# Editing a minibinder against an Actinomycetes NUDIX hydrolase

Target, a NUDIX hydrolase from Actinomycetes: MDEVSAGGLVIDKSGLQGLLIGRRDQKDPTGTKILWSLPKGHIEEGETPEQAAIREVAEETGINSDITKSLGVIDFWFMAGGKRIHKTVHHFIFKETGGLLTPQESEVDEVGWFPLSEIVGLLAYPDEKKLIAKNSELLV

Starting binder: MRIEFYVDGNKIYFRLRDDDVDIFFPAIPDDEDFDDEALIKALEKLAKEYPEYKEYFDEFIDEIKYNR

Backbone model:
Amino acid sequence: MDEVSAGGLVIDKSGLQGLLIGRRDQKDPTGTKILWSLPKGHIEEGETPEQAAIREVAEETGINSDITKSLGVIDFWFMAGGKRIHKTVHHFIFKETGGLLTPQESEVDEVGWFPLSEIVGLLAYPDEKKLIAKNSELLV
Amino acid sequence: MRIEFYVDGNKIYFRLRDDDVDIFFPAIPDDEDFDDEALIKALEKLAKEYPEYKEYFDEFIDEIKYNR
Repeated sequence: MDEVSAGGLVIDKSGLQGLLIGRRDQKDPTGTKILWSLPKGHIEEGETPEQAAIREVAEETGINSDITKSLGVIDFWFMAGGKRIHKTVHHFIFKETGGLLTPQESEVDEVGWFPLSEIVGLLAYPDEKKLIAKNSELLV
Repeated sequence: MRIEFYVDGNKIYFRLRDDDVDIFFPAIPDDEDFDDEALIKALEKLAKEYPEYKEYFDEFIDEIKYNR
């Protein structure tokens, strides 16, 4: 079984900030810790990865965007007995073209623009940290 | 990132692979039928036992839980 998602990092009109989504950490007893990550979601039937990435960014954050570059792919593999599950996430760099920050009420707790220099430190997950850090020269 | 695992009898065998990481973990017991809940429980046990790799296990757990 293969699952495919798309998303990535939106750069604002100034060229200086990147767009993150936040989910409240359910393991945090105070309920105040936010796990910051890149917007992404499942590719729907009939979509290209690029189309899905743009749509998911708009749905999760309220921000309209155009893709400028591909960042590559993060893979997750589940292999159990004779069954294999492969999840692939296509990542892109986008430029903001419009919209207003609006967290998707059912999926995302917060959205925000952060200085590009802070993105790697804010990202909760090693794969996303490494993807952005490895491609930092593409963000200038 | 790649987490490879298989269930063989009552044990789960794990390997974590990424660009700069390639770690094999000791098999852990699994008395439950294989499903996402059982996998999450196994990954949570590994995160507890190997805190230096907790971030990797948590990323995988959250990918399963939120199914994005």

All structures, and all judgements of how an edit affected binding, were computed rather than measured.

## 1. V7->T

V7->T, in the binder's first strand, yielded a mutant predicted to grip the target less firmly than the starting design. Valine had only grazed target G81, and the more polar threonine mutant could not be placed reliably. So slight a contact did not explain the loss.

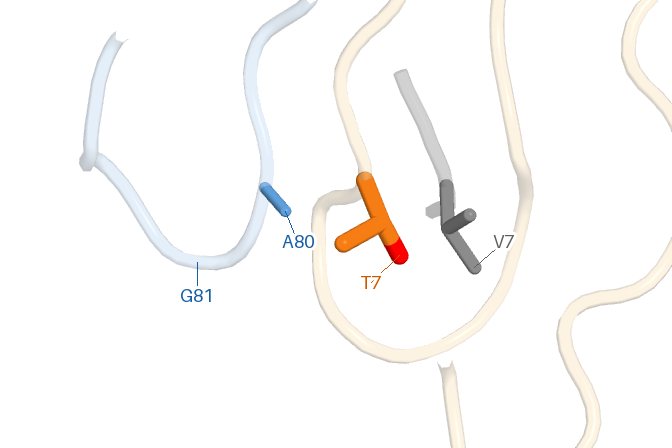
Binder V7->T near target A80 and G81, with the old side chain gray, the new one orange and target residues blue. In every panel, a dashed line is a polar contact in that particular model; the text goes by what most predictions agree on, which may be fewer bonds.

## 2. F60->N

The model suggested that F60->N, in the binder's second helix, left affinity lower than before. Phenylalanine had rested against target F76 and F78, and no dependable complex emerged without it. Small, polar asparagine was probably a poor partner for those rings.

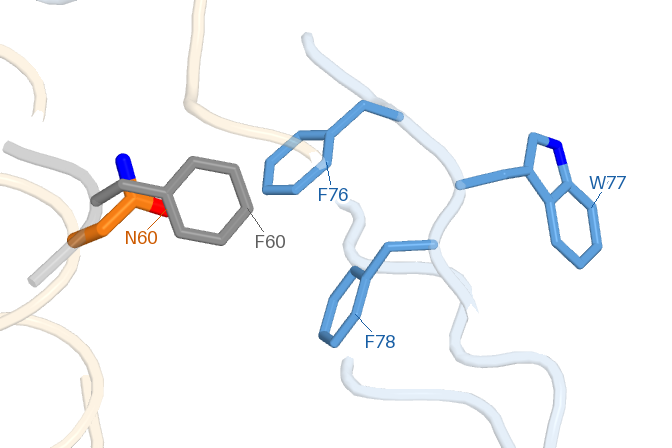
Binder F60->N with target F76, W77 and F78.

## 3. E59->N

The E59->N mutant, also in the second helix, was a weaker predicted binder. Glutamate had lain against target F76, Y125, P126 and D127, hydrogen-bonding to the D127 backbone despite their shared negative charge. Asparagine removed that charge but left the binding geometry uncertain, perhaps because it was too short to preserve the packing.

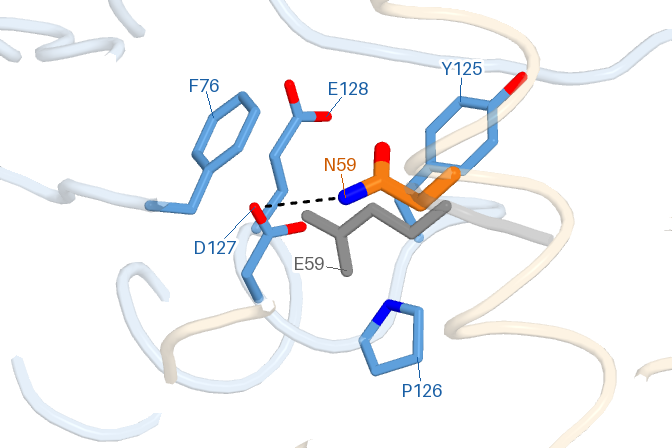
Binder E59->N with target F76, Y125, P126 and D127.

## 4. E63->L

Predicted affinity after E63->L, one turn further along, was reduced. Glutamate had formed salt bridges with target K40 and K87 and touched F76. The mutant had no convincing placement, plausibly because leucine could not pair with the lysines.

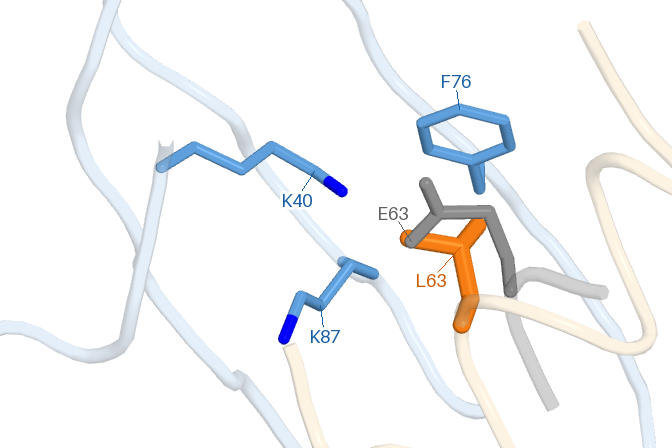
Binder E63->L with target K40, F76 and K87.

## 5. F60->R

F60->R yielded a binder expected to hold the target less firmly. The ring that had met target F76 and F78 was gone, and the complex was again poorly defined. Together with asparagine, arginine suggested that this patch preferred a hydrophobic partner.

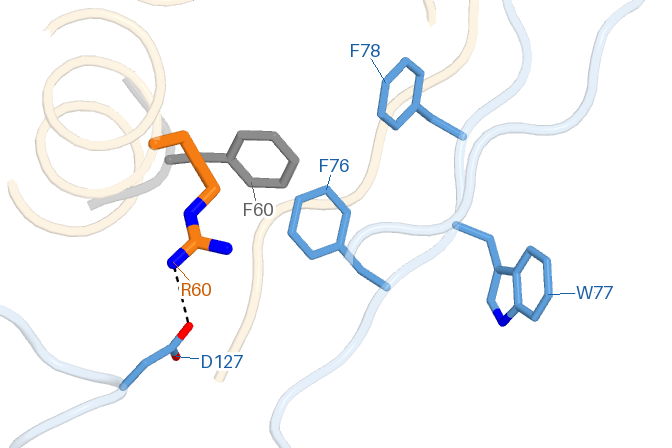
Binder F60->R with target F76, W77, F78 and D127.

## 6. D18->E

The model suggested that D18->E, in a binder loop, lowered affinity. Aspartate had paired with target K130 while sitting near the like-charged D127. Glutamate kept the charge and added length, but without a trustworthy structure the cause stayed unclear. The starting sequence remained the working design.

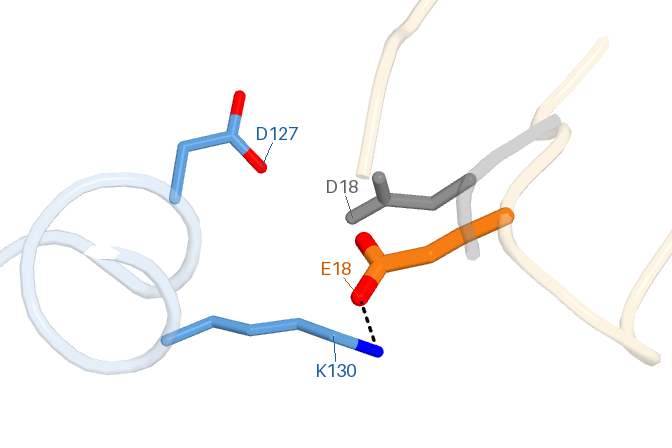
Binder D18->E with target D127 and K130.

## 7. E59->M

The E59->M mutant was a stronger predicted binder and became the working design. Methionine kept the packing against target F76, Y125, P126 and D127, giving up both the hydrogen bond and the repulsion at D127. Since asparagine had also removed the charge, a long, nonpolar side chain probably mattered.

Elsewhere, binder D36 gained contact with target A80 and a hydrogen bond to the G81 backbone. Binder M1 exchanged target F76 for D127, and binder F5 left target A80.

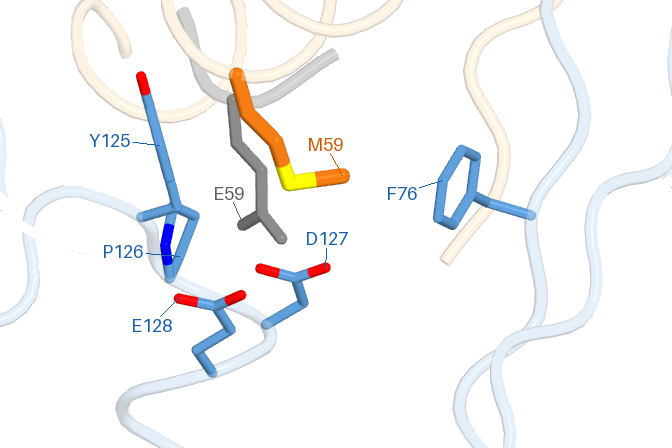
Binder E59->M with target F76, Y125, P126 and D127.

## 8. E55->D

Computed affinity after E55->D, in the second helix, was essentially unchanged, and the edit was not kept. Both acids leaned on target P126, so that contact apparently did not need glutamate's extra length.

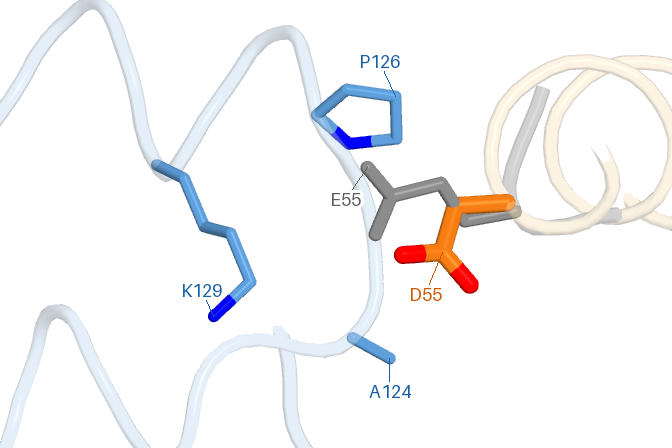
Binder E55->D with target A124, P126 and K129.

## 9. Y56->N

Y56->N, at the next helix position, yielded a binder predicted to grip far less firmly than the working design. Tyrosine had covered target P126, whereas asparagine left no reliable bound arrangement. Aromatic rings pack well against proline, and losing that surface was the likely cost.

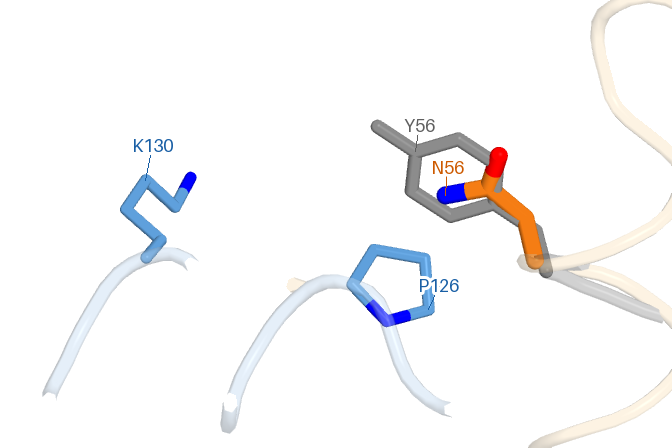
Binder Y56->N with target P126 and K130.

## 10. Y56->W

The model suggested that Y56->W left affinity far higher than before, and the edit was carried forward. Tryptophan retained target P126 and also reached D127 and K130. Its larger ring system probably covered more of this helix, consistent with the order of asparagine, tyrosine and tryptophan.

The binder also shifted, which may have contributed. Its M1 gained a backbone hydrogen bond with target V73 and packing against I74 and K130. Salt bridges from binder D18 to target K130 and binder E63 to target K40 disappeared, as did a hydrogen bond from binder R68 to target S5.

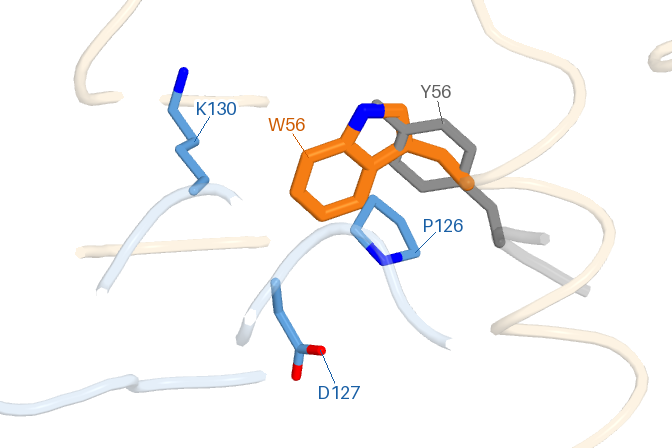
Binder Y56->W with target P126, D127 and K130.

## 11. E63->L

Predicted affinity after E63->L, now tried on the tryptophan-bearing design, was reduced. Leucine preserved glutamate's packing against target F76 and F78 but lost the salt bridge to K87. Binder N67 also lost its hydrogen bond to that lysine, and a new one from the binder's R68 backbone apparently did not compensate.

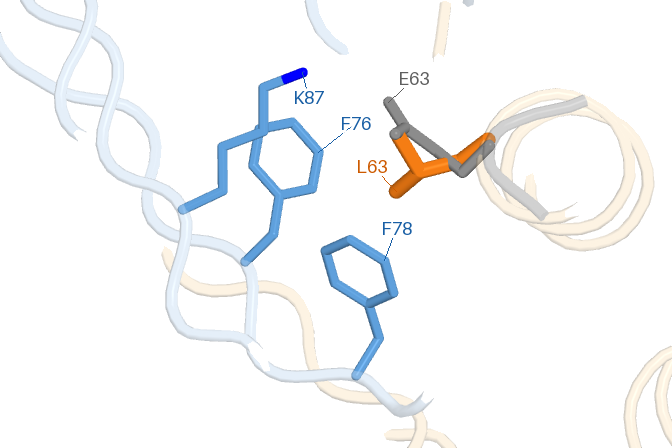
Binder E63->L with target F76, F78 and K87.

## 12. E55->D

Repeating E55->D yielded a binder modelled to grip about as firmly as the working design. Contact with target P126 persisted, and binder E63 gained packing against target K87 without evident benefit. Glutamate stayed at position 55.

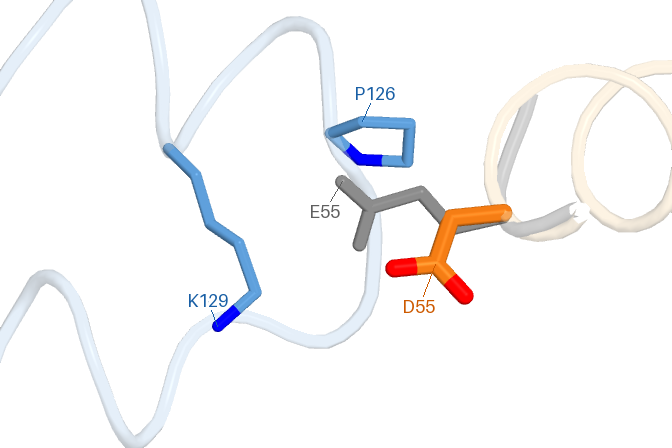
Binder E55->D with target P126 and K129.

## 13. E63->Q

According to the model, E63->Q left affinity lower than before. Glutamine still touched target F76, but it lost F78 and replaced the K87 salt bridge with a hydrogen bond. Binder D36 also left target A80. Because glutamine nearly matches glutamate in size, the result pointed to the value of the charge.

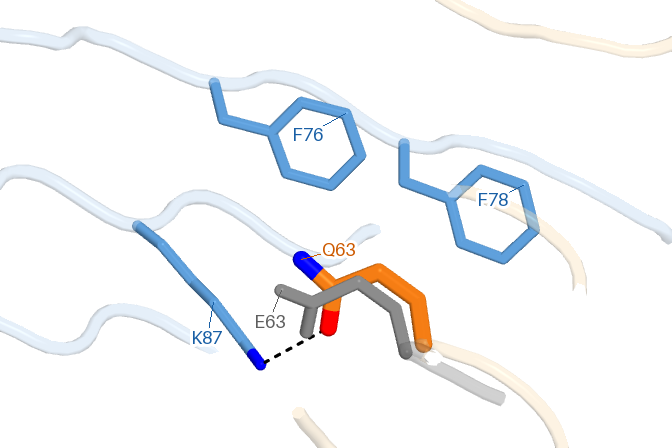
Binder E63->Q with target F76, F78 and K87.

## 14. F5->L

The F5->L mutant, in the first strand, was predicted to be a stronger binder and became the working design. Leucine kept the backbone hydrogen bond with target W77 but gave up phenylalanine's contact with F78. Binder E63 gained packing against target K87, while binder L39 left target M79. These contacts did not clearly explain the gain, though a smaller side chain may have eased crowding.

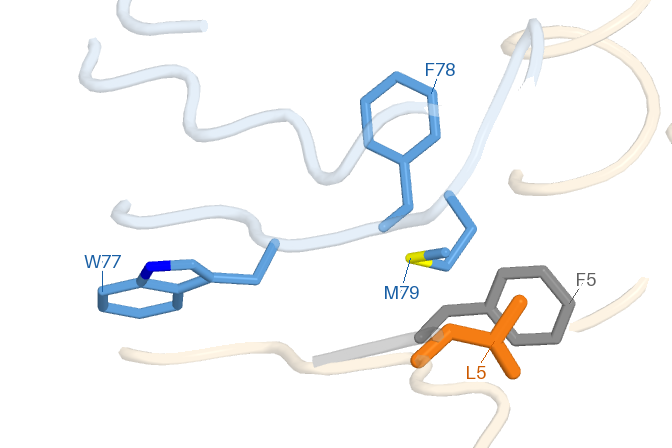
Binder F5->L with target W77, F78 and M79.

## 15. E4->I

Modelled affinity after E4->I, in the same strand, was reduced. Both side chains lay against target W77, so the added hydrophobicity brought no new partner. Binder Y6 lost contact with target R84, while binder M1 reached target D127 and binder D19 paired with target K134. This mixed exchange offered no clear cause.

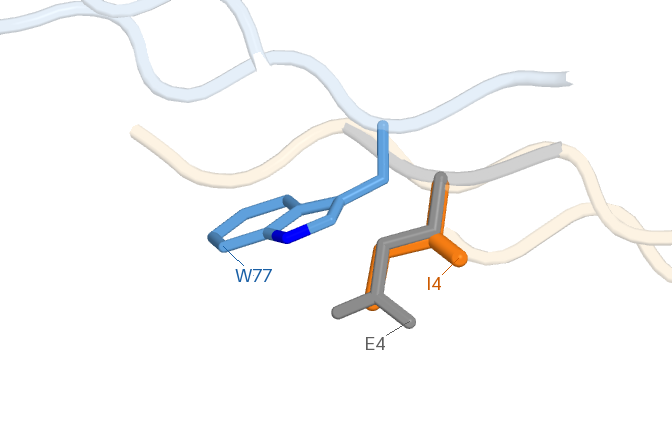
Binder E4->I with target W77.

## 16. E63->R

E63->R yielded a binder with a weaker predicted grip. Arginine kept target F76 and formed a salt bridge with D127, but abandoned F78 and K87. Binder N67 lost its bond to target K87, and binder R68 lost target Y125 and D127, suggesting that the new arginine had displaced it. An added backbone bond between binder L5 and target M79 did not rescue the mutant.

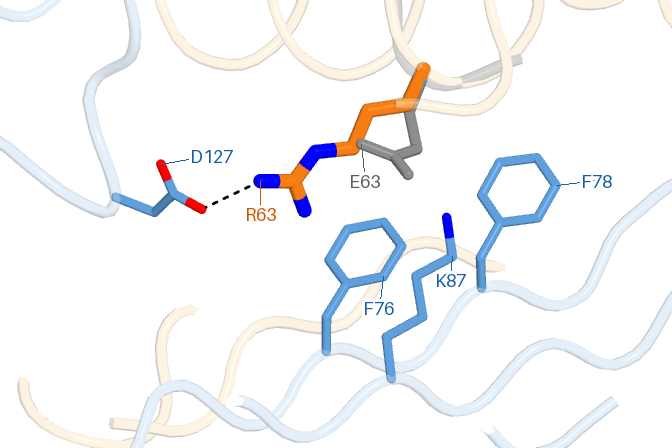
Binder E63->R with target F76, F78, K87 and D127.

## 17. R68->K

The model suggested that R68->K, at the binder's C-terminus, lowered affinity. Lysine preserved the packing against target Y125 and the salt bridge to D127, and its backbone gained a hydrogen bond to target K40. The cost may have been indirect, since binder E63 no longer packed against target F76 and K87.

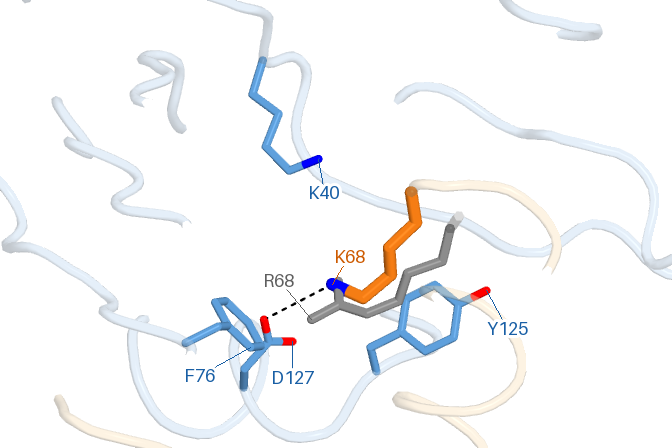
Binder R68->K with target K40, F76, Y125 and D127.

## 18. E63->L

The E63->L mutant, this time made with binder L5 in place, was a weaker predicted binder than the working design. Leucine again retained target F76 and F78, while target K87 lost its links to binder positions 63 and 67. Hydrophobic contact seemed unable to replace that polar network.

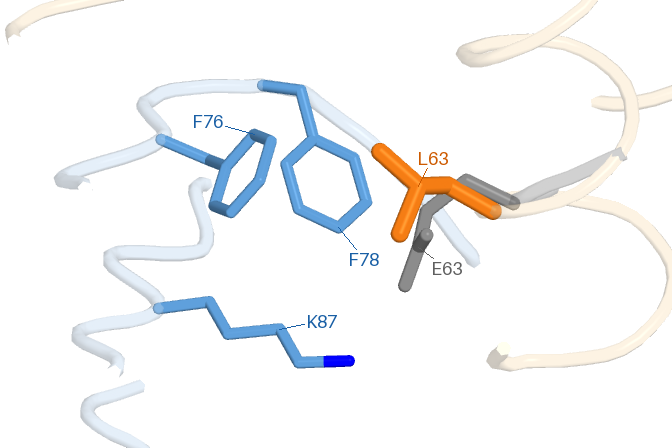
Binder E63->L with target F76, F78 and K87.

## The final design and what the target favored

The best design combined F5->L, Y56->W and E59->M, and was predicted to bind far better than the start, with a confidently modelled interface.

Final binder: MRIELYVDGNKIYFRLRDDDVDIFFPAIPDDEDFDDEALIKALEKLAKEYPEYKEWFDMFIDEIKYNR

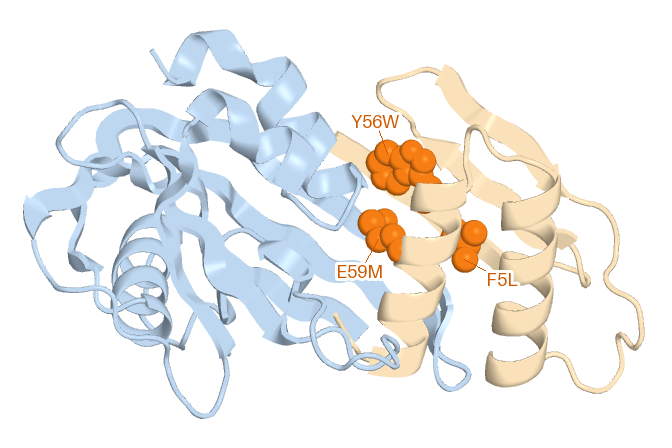
The final complex, with the target pale blue, the binder pale orange and side chains differing from the start as orange spheres.

The predictions favored a binder whose first strand paired, through the backbones of M1, I3 and L5, with target V73, D75 and W77. Along that binder strand, leucine was preferred to phenylalanine at 5, glutamate to isoleucine at 4, and valine to threonine at 7.

On the binder's second helix, they favored a large aromatic at 56 against target P126, D127 and K130, and a long, nonpolar methionine at 59 against target Y125, P126 and D127. They also favored keeping phenylalanine at 60 beside target F78 and glutamate at 63 paired with target K87. Binder position 55 accepted either acid.

The edits to avoid, by these predictions, were asparagine at binder positions 56, 59 or 60, arginine at 60, and loss or reversal of the charge at 63. Even charge-preserving swaps were disfavored in the binder's loops, where aspartate at 18 and arginine at 68 were best left in place.